User: What is the target?

Reply: It is a DUF559 domain-containing protein, possibly just one domain of it.

User: The binder is a nanobody, numbered sequentially like the target.
Target: MKAMLKLDDEVAGCNLTAARLYGLPLPAHLNERSVHVVTPALNASMTRPGVALHRYKELRTSSFFDLPLISVPQLFVELAPILNVAELTTLGEAAIGPWHGEALTSLSSLRREVTDRDRIHDRKTTESALEMMREGVDSPRETWLRLWLINHGFPEPVIHPAIRCSVVPGVLHPDLGYPEKKVAIEYEGDHHRSSDAQFAADNRRLEALNAAGWTVLRVSKKTNMMQFARILKHHLT
Starting binder: QVQLQESGGGLVQPGGSLRLSCAASGSISDIDSMGWYRQPPGKQREWVATISSDGFTNYADSVKGRFAISRDNAKNTVYLQMNDLKPEDTAVYYCNAIKDLRKSWGQGTQVTVSS

Predicted starting complex, target first:
């Protein structure tokens, strides 16, 4: 894959190939082994096993670790037909967020790509994802939880609400929250149990939030989400 | 794509009542969430109320106790009953629907609370 992109400077990586090389989140069921490449040459052809050739005259490329890849705004639009709204939103939030230290693109660049194009294969999915995207999201789990809440009839939560607690210095930022109800929601990954120091810090954080009058609800991949919804409804009514 | 049409706005005196209606182009039993937002003059659009497909309701603190959201699946319509209206409730009110994370918006209806 990388060797092919370096041997033929007339093509760039695109589609699932580019998404993986950029380190963007994809759903697990998309495990296709084909290498996706794109060229602005509309009459080009390639009959190589395991390679899918795409053609796009208005192609814009970026160099990412010395690999020519389709620009992230064009990739976002290209992937809409094979992702649902939640998946495309998650990919987009990763692209504009701090996940990689520096953002790969901006929300304004994504919107400009959609506005400037005459034809978009799946405009509805693209526009819906843009409407659901927020800046400053730290992980796919936060995106999933936020979208899950919206899709199950809860008000959209605040991302990283700022909570000043008298018992600790500084400001705490849980993953999501409803400040008017003083409810915070934290997504816990499996690696949270990796050290005694981390466990003690988590308990101190929880105690500080409780002392400030906040109810803290925790979600993991093992959580019964229907039971979580009933508990959350109780705290929001 | 769900199409939404608001109605029932108008001019009302403080302390009065209005009922807004939002008619949907299709069955609202398939819609995950419906709700109302408002945009006061010169301000950003703000959330007012939400009703889920299973009837769970939630309200902004500024309207809780005065406004009631409801749905009529047979008429494919969501209502916002607004009681004890105040001048600060003056806004364009927008109906909203969410299905599979796709938002649809109505065109809005003006509510003006003035003596």
């Amino acid at each position: 894959m990388k060797a092919m992109l370096k041997l033929d400077d007339e093509v760039a990586g695109c589609n699932l190939t580019a998404a993986r090389l950029y380190g963007l989140p994809l759903p697990a069921h998309l495990n296709e082994r084909s290498v996706h490449v794109v060229t602005p040459a509309l009459n080009a052809s390639m009959t190589r096993p395991g390679v899918a050739l795409h053609r796009y005259k208005e192609l814009r490329t970026s160099s990412f670790f010395d690999l020519p890849l389709i620009s992230v705004p064009q990739l976002f639009v290209e992937l809409a037909p094979i992702l649902n709204v939640a998946e495309l939103t998650t990919l987009g939030e990763a692209a504009i967020g701090p996940w990689h230290g520096e953002a790969l693109t901006s929300l304004s660049s994504l919107r400009r790509e959609v506005t400037d194009r005459d034809r978009i294969h799946d405009r509805k999915t693209t526009e819906s994802a843009l409407e659901m995207m927020r800046e400053g999201v730290d992980s796919p789990r936060e995106t999933w939880l936020r979208l899950w809440l919206i899709n199950h009839g809860f008000p959209e939560p605040v991302i990283h609400p700022a909570i000043r607690c008298s018992v600790v210095p500084g400001v705490l930022h849980p993953d999501l929250g409803y400040p008017e109800k003083k409810v915070a929601i934290e997504y816990e990954g499996d690696h949270h149990r990796s050290s005694d120091a981390q466990f003690a810090a988590d308990n101190r954080r929880l105690e500080a939030l409780n002392a400030a009058g906040w109810t803290v609800l925790r979600v993991s991949k093992k959580t019964n989400m229907m039971q979580f919804a009933r508990i959350l409804k109780h705290h929001l009514t | 794509q769900v199409q939404l049409q608001e109605s029932g706005g108008g001019l009302v005196q403080p302390g009065g009542s209005l009922r807004l209606s939002c008619a949907a182009s299709g069955s609202i039993s398939d819609i995950d969430s419906m709700g109302w937002y408002r945009q006061p003059p010169g301000k950003q659009r703000e959330w007012v109320a939400t009703i889920s497909s299973d009837g769970f309701t939630n309200y902004a603190d500024s309207v809780k106790g005065r406004f009631a959201i409801s749905r009529d699946n047979a008429k494919n319509t969501v209502y916002l009953q607004m009681n004890d209206l105040k001048p600060e409730d003056t806004a364009v009110y927008y109906c909203n629907a969410i299905k599979d994370l796709r938002k649809s918006w109505g065109q809005g209806t003006q509510v003006t609370v003035s003596s």
Where does it sit?

Reply: On several helices and an adjoining loop. The binder's CDR3 lies near target V85 and M132, and its CDR2 near P155 and K233. All structures and binding outcomes here are computed, not measured.

User: Does D100->G with K103->F weaken or strengthen predicted binding?

Reply: Weakens. In the template, the best design so far, D100 grazes target V85 and N151, while K103 rests on E131 and M132. The candidate has no reliable pose, so its new contacts are unknown.

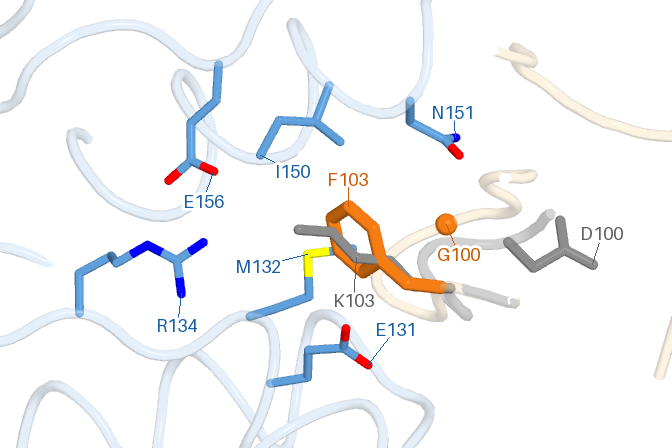
D100->G and K103->F laid onto the template's pose near target E131, M132 and N151, with old side chains gray, new ones orange and target residues blue. Each close-up shows one of several predicted models, with close polar atoms joined by dashes; the discussion ignores those that don't recur across predictions.

User: Rate D32->S with L101->Q as positive, negative or null for predicted affinity.

Reply: Negative, most likely. D32 in CDR1 touches target N151, and L101 nestles among V85, A86, M132, L147 and N151. No dependable pose emerges; polar glutamine may suit that largely hydrophobic patch poorly.

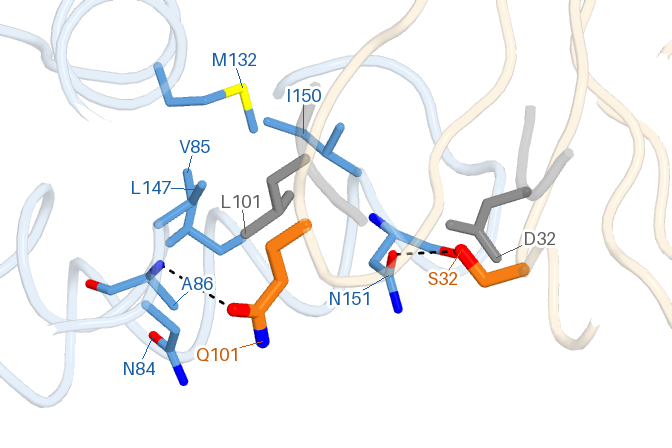
D32->S and L101->Q near target V85, L147 and N151.

User: Is predicted binding enhanced by I98->Y with K103->F?

Reply: No, diminished. I98 in CDR3 only brushes target I150. Two aromatic rings might crowd the loop, but the placement is too uncertain to tell.

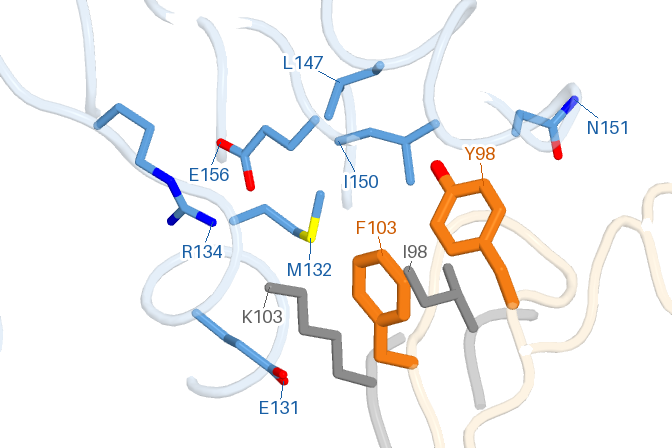
I98->Y and K103->F near target E131, M132 and I150.

User: Is I98->V with K103->F predicted to strengthen or weaken binding?

Reply: Predicted to weaken it, again without a trustworthy pose. Large and small residues at 98 fare alike, casting suspicion on the shared phenylalanine, which cannot complement target E131's charge.

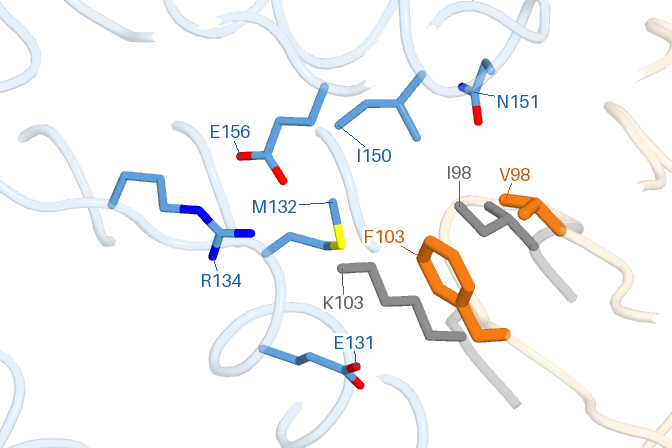
I98->V and K103->F near target E131, M132 and I150.

User: Does T50->Q with D54->E weaken or strengthen modelled binding?

Reply: Strengthens. Both lengthen CDR2 side chains. Q50 settles against target G153, which threonine scarcely reached, while position 54 trades a salt bridge with K233 for contact with M226. The binder's F56 shifts from target F154 toward A229 and R230. Extra reach may help, and both replacements enter the template.

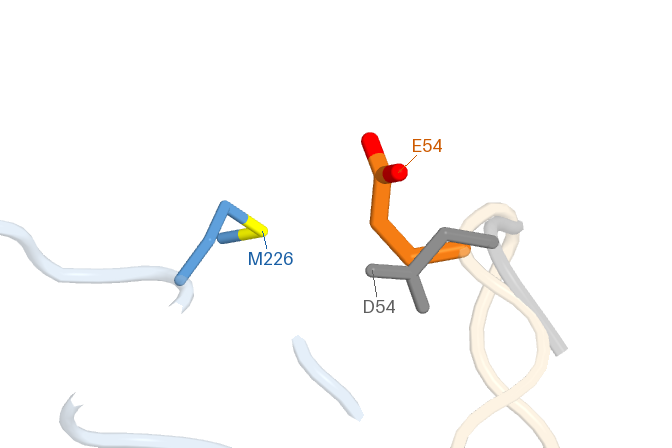
D54->E beside target M226, with the old binder laid onto the new pose.

User: How would you rate D32->Y with Q50->G for predicted affinity?

Reply: Strongly negative, most likely. Glycine removes the side chain resting on target G153, and tyrosine adds bulk where D32 meets N151. Either could explain the lack of a settled pose.

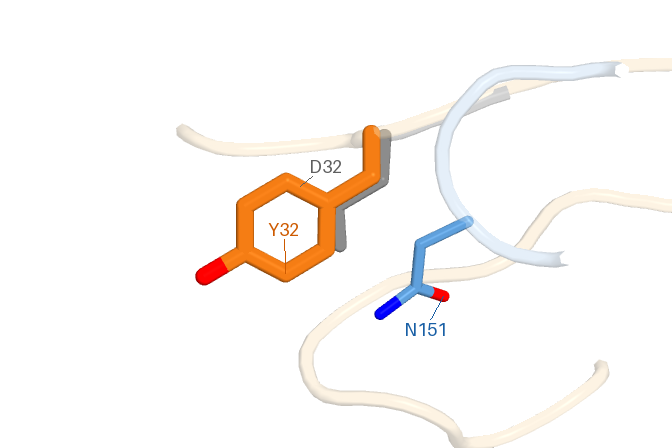
D32->Y beside target N151.

User: Do F56->V and K103->V enhance predicted binding?

Reply: No, it is greatly diminished. In this template, F56 lies against target A229 and R230, and K103 forms a salt bridge with E131. Losing ring and charge together may be too costly here, though no credible pose confirms that.

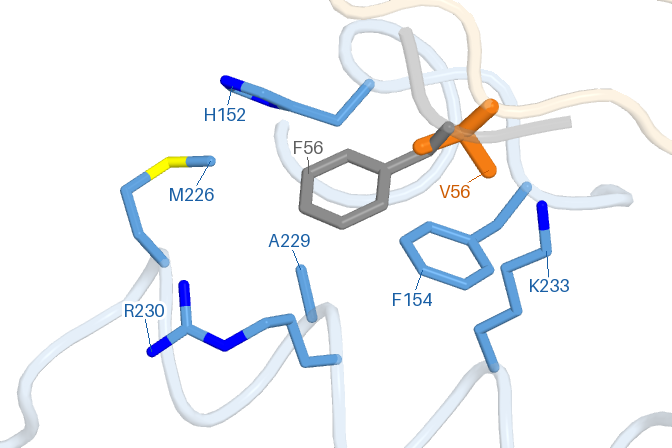
F56->V near target A229, R230 and K233.

User: Is S33->G with L101->Y predicted to strengthen or weaken binding?

Reply: Predicted to weaken it sharply, leaving the pose unresolved. S33 only skims target I150, N151 and G153. L101 is far more engaged, and tyrosine may not fit its niche.

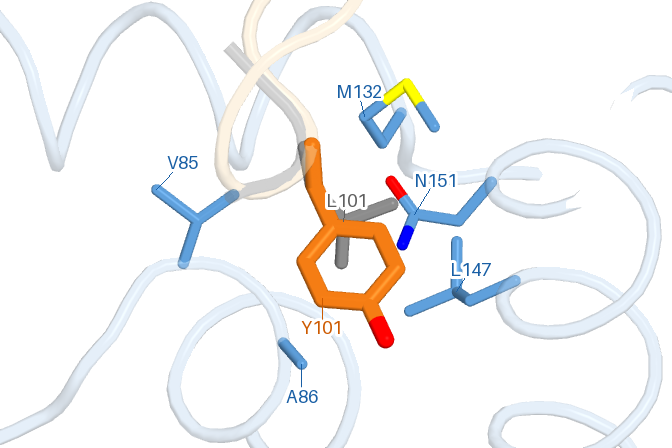
L101->Y near target V85, A86, M132 and L147.

User: Do I98->L and R102->L weaken or strengthen predicted binding?

Reply: They strengthen it. L98 sits more firmly on target I150 and N151. L102 gives up arginine's hydrogen bond to T125 but lies against V85 and K124, plausibly a good nonpolar match. Binder residues 32, 33 and 101 also gain hydrogen bonds to N151. Both replacements are kept.

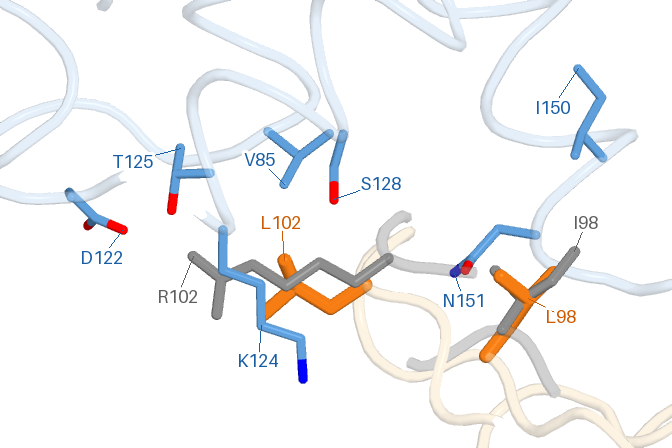
I98->L and R102->L near target V85, K124, I150 and N151.

User: Rate T57->Y with L101->F for predicted affinity.

Reply: Very negative, most likely, with no convincing pose. T57 in CDR2 hydrogen-bonds through its backbone to target K233, as L101 does to N151. Phenylalanine stays hydrophobic, so its shape may be the problem, or the tyrosine may be.

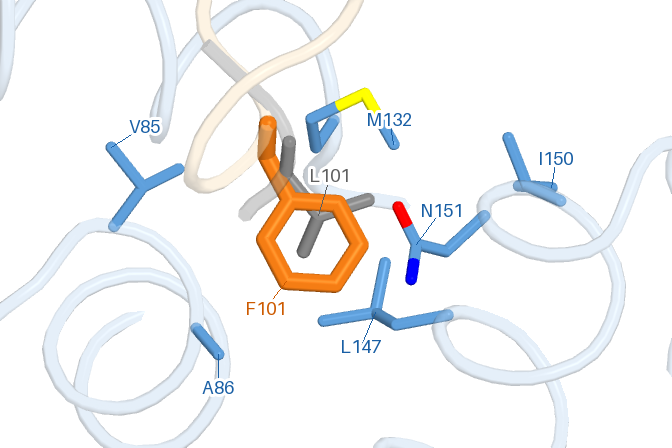
L101->F near target V85, M132, L147 and N151.

User: Is modelled binding enhanced by L98->R with L101->I?

Reply: No, much diminished, and the placement is uncertain. Arginine brings charge where L98 meets target I150 and N151, while isoleucine moves the side chain's branch point beside V85 and A86. Their effects cannot be separated.

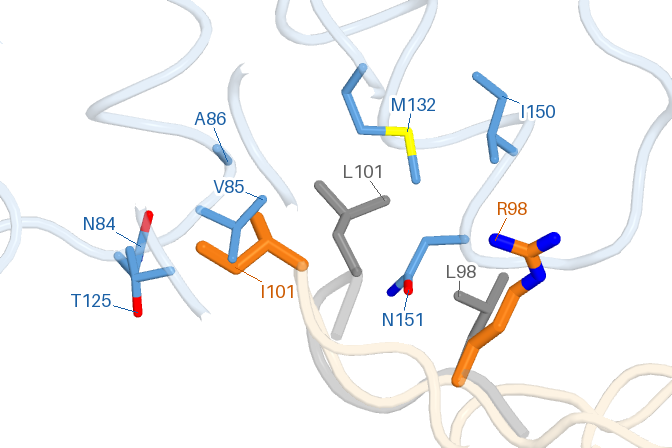
L98->R and L101->I laid onto the template's pose near target V85, I150 and N151.

User: Is N58->Y with K103->V predicted to strengthen or weaken binding?

Reply: Predicted to strengthen it, and both carry forward. N58 in CDR2 touched target P155 and hydrogen-bonded to G153's backbone; Y58 spreads across F154, P155, L236 and T237, a surface suited to a ring. Binder Q50 now bonds to the G153 and F154 backbone. V103 loses the E131 salt bridge but bonds through its backbone to S128, so lysine appears dispensable.

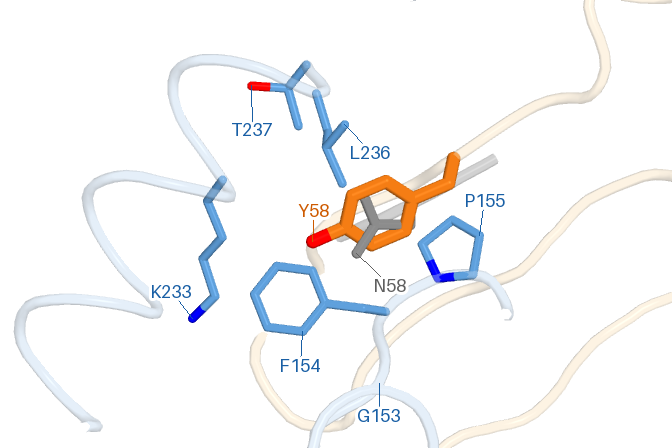
N58->Y near target F154, P155, L236 and T237.

User: Does D32->N with L101->I weaken or strengthen predicted binding?

Reply: Weakens. N32 gains a hydrogen bond to target N151's backbone, while I101 loses A86 and I150 but picks up M132. Isoleucine may fit less well, though these contacts don't clearly explain the decline.

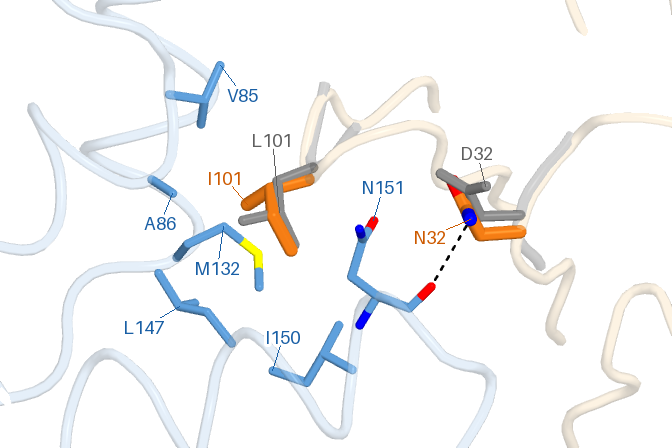
D32->N and L101->I near target A86, M132, I150 and N151.

User: Positive, negative or null for predicted affinity: T57->I with L102->S?

Reply: Strongly negative, most likely. Position 57 grazes target T237 either way. S102 gains a hydrogen bond to S128 but abandons V85 and K124, suggesting that a small polar group cannot replace leucine's coverage.

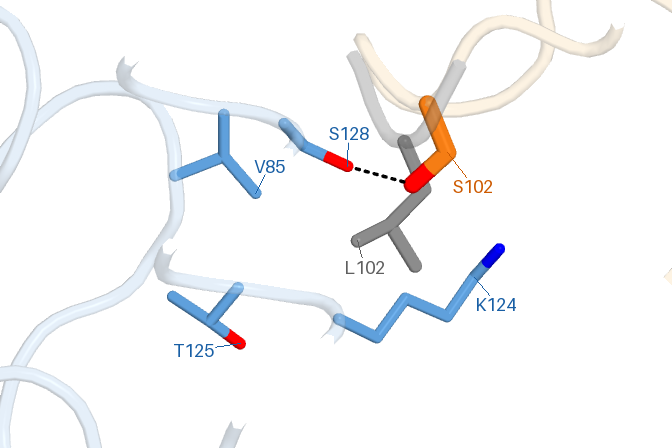
L102->S near target V85, K124 and S128.

User: Is predicted binding enhanced by F56->V with L98->I?

Reply: Yes, enhanced, and the template takes both. Restored I98 touches target I150 as well as M132, and binder D61 regains a salt bridge with K181. V56 loses phenylalanine's contact with K233 and just brushes T237. F56->V fared badly in an earlier pairing; perhaps Y58 now makes that ring unnecessary.

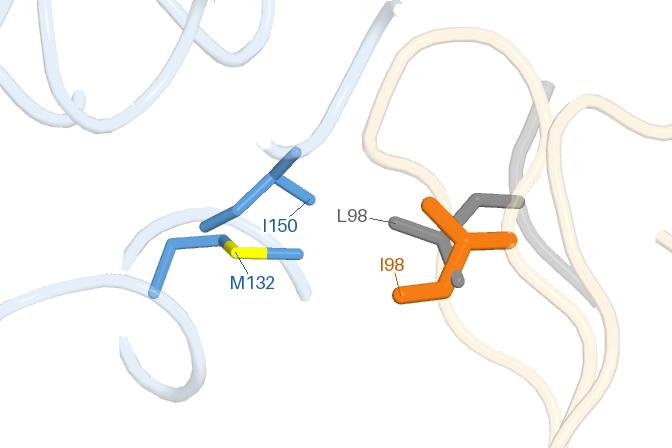
L98->I beside target M132 and I150.

User: Is Y58->F with I98->V predicted to strengthen or weaken binding?

Reply: Predicted to weaken it. F58 keeps tyrosine's target neighbours, but the shorter V98 loses M132 and scarcely reaches I150. Binder V103's bond to S128 also goes. Position 98 seems the likelier cause, though the missing hydroxyl could matter.

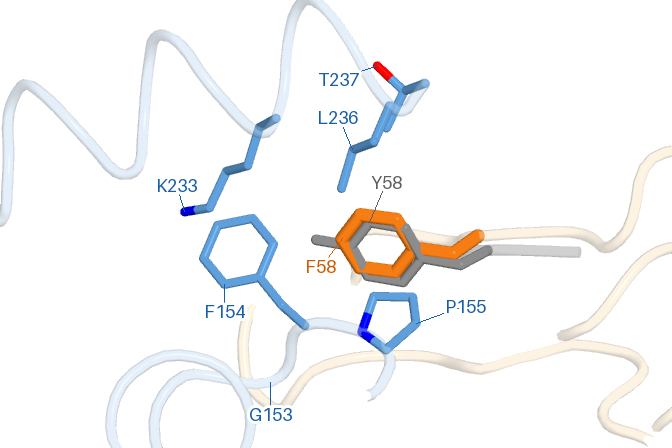
Y58->F near target F154, P155, L236 and T237.

User: Which design comes out best overall?

Reply: The one carrying T50->Q, D54->E, F56->V, N58->Y, R102->L and K103->V, with I98 restored. It is predicted to bind far better than the start, with a confidently modelled interface.
Final binder: QVQLQESGGGLVQPGGSLRLSCAASGSISDIDSMGWYRQPPGKQREWVAQISSEGVTYYADSVKGRFAISRDNAKNTVYLQMNDLKPEDTAVYYCNAIKDLLVSWGQGTQVTVSS

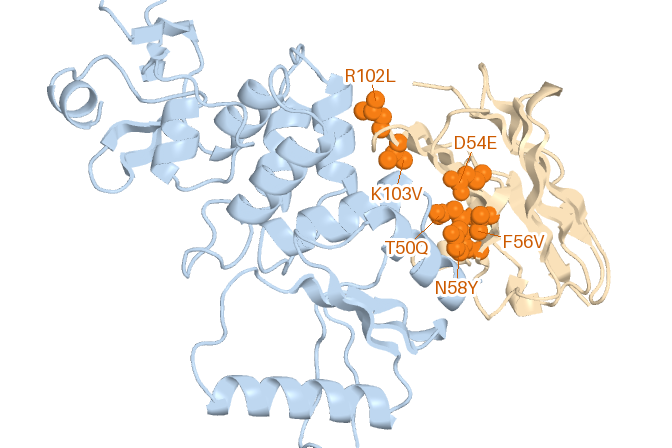
The final complex, target pale blue and binder pale orange, with side chains that differ from the start as orange spheres.

User: What does this target want from a binder?

Reply: The predictions favor aliphatic side chains in CDR3: L101 among target V85, A86, M132, L147, I150 and N151; L102 against V85 and K124; and isoleucine or leucine at 98 near I150. In CDR2 they favor tyrosine at 58 over target F154, P155 and L236, and glutamine at 50 to hydrogen-bond with the loop backbone. In the final model, binder E54 and D61 form salt bridges with target K233 and K181, while framework W47 rests on P155 and W105 bonds to E131.

The predictions argue against replacing L101, and against serine at 102, phenylalanine at 103, glycine at 50, or valine, tyrosine or arginine at 98. Valine at 56 and 103 is favored only in the later templates, which carry Y58. Every replacement comes paired with another, so these preferences remain inferences.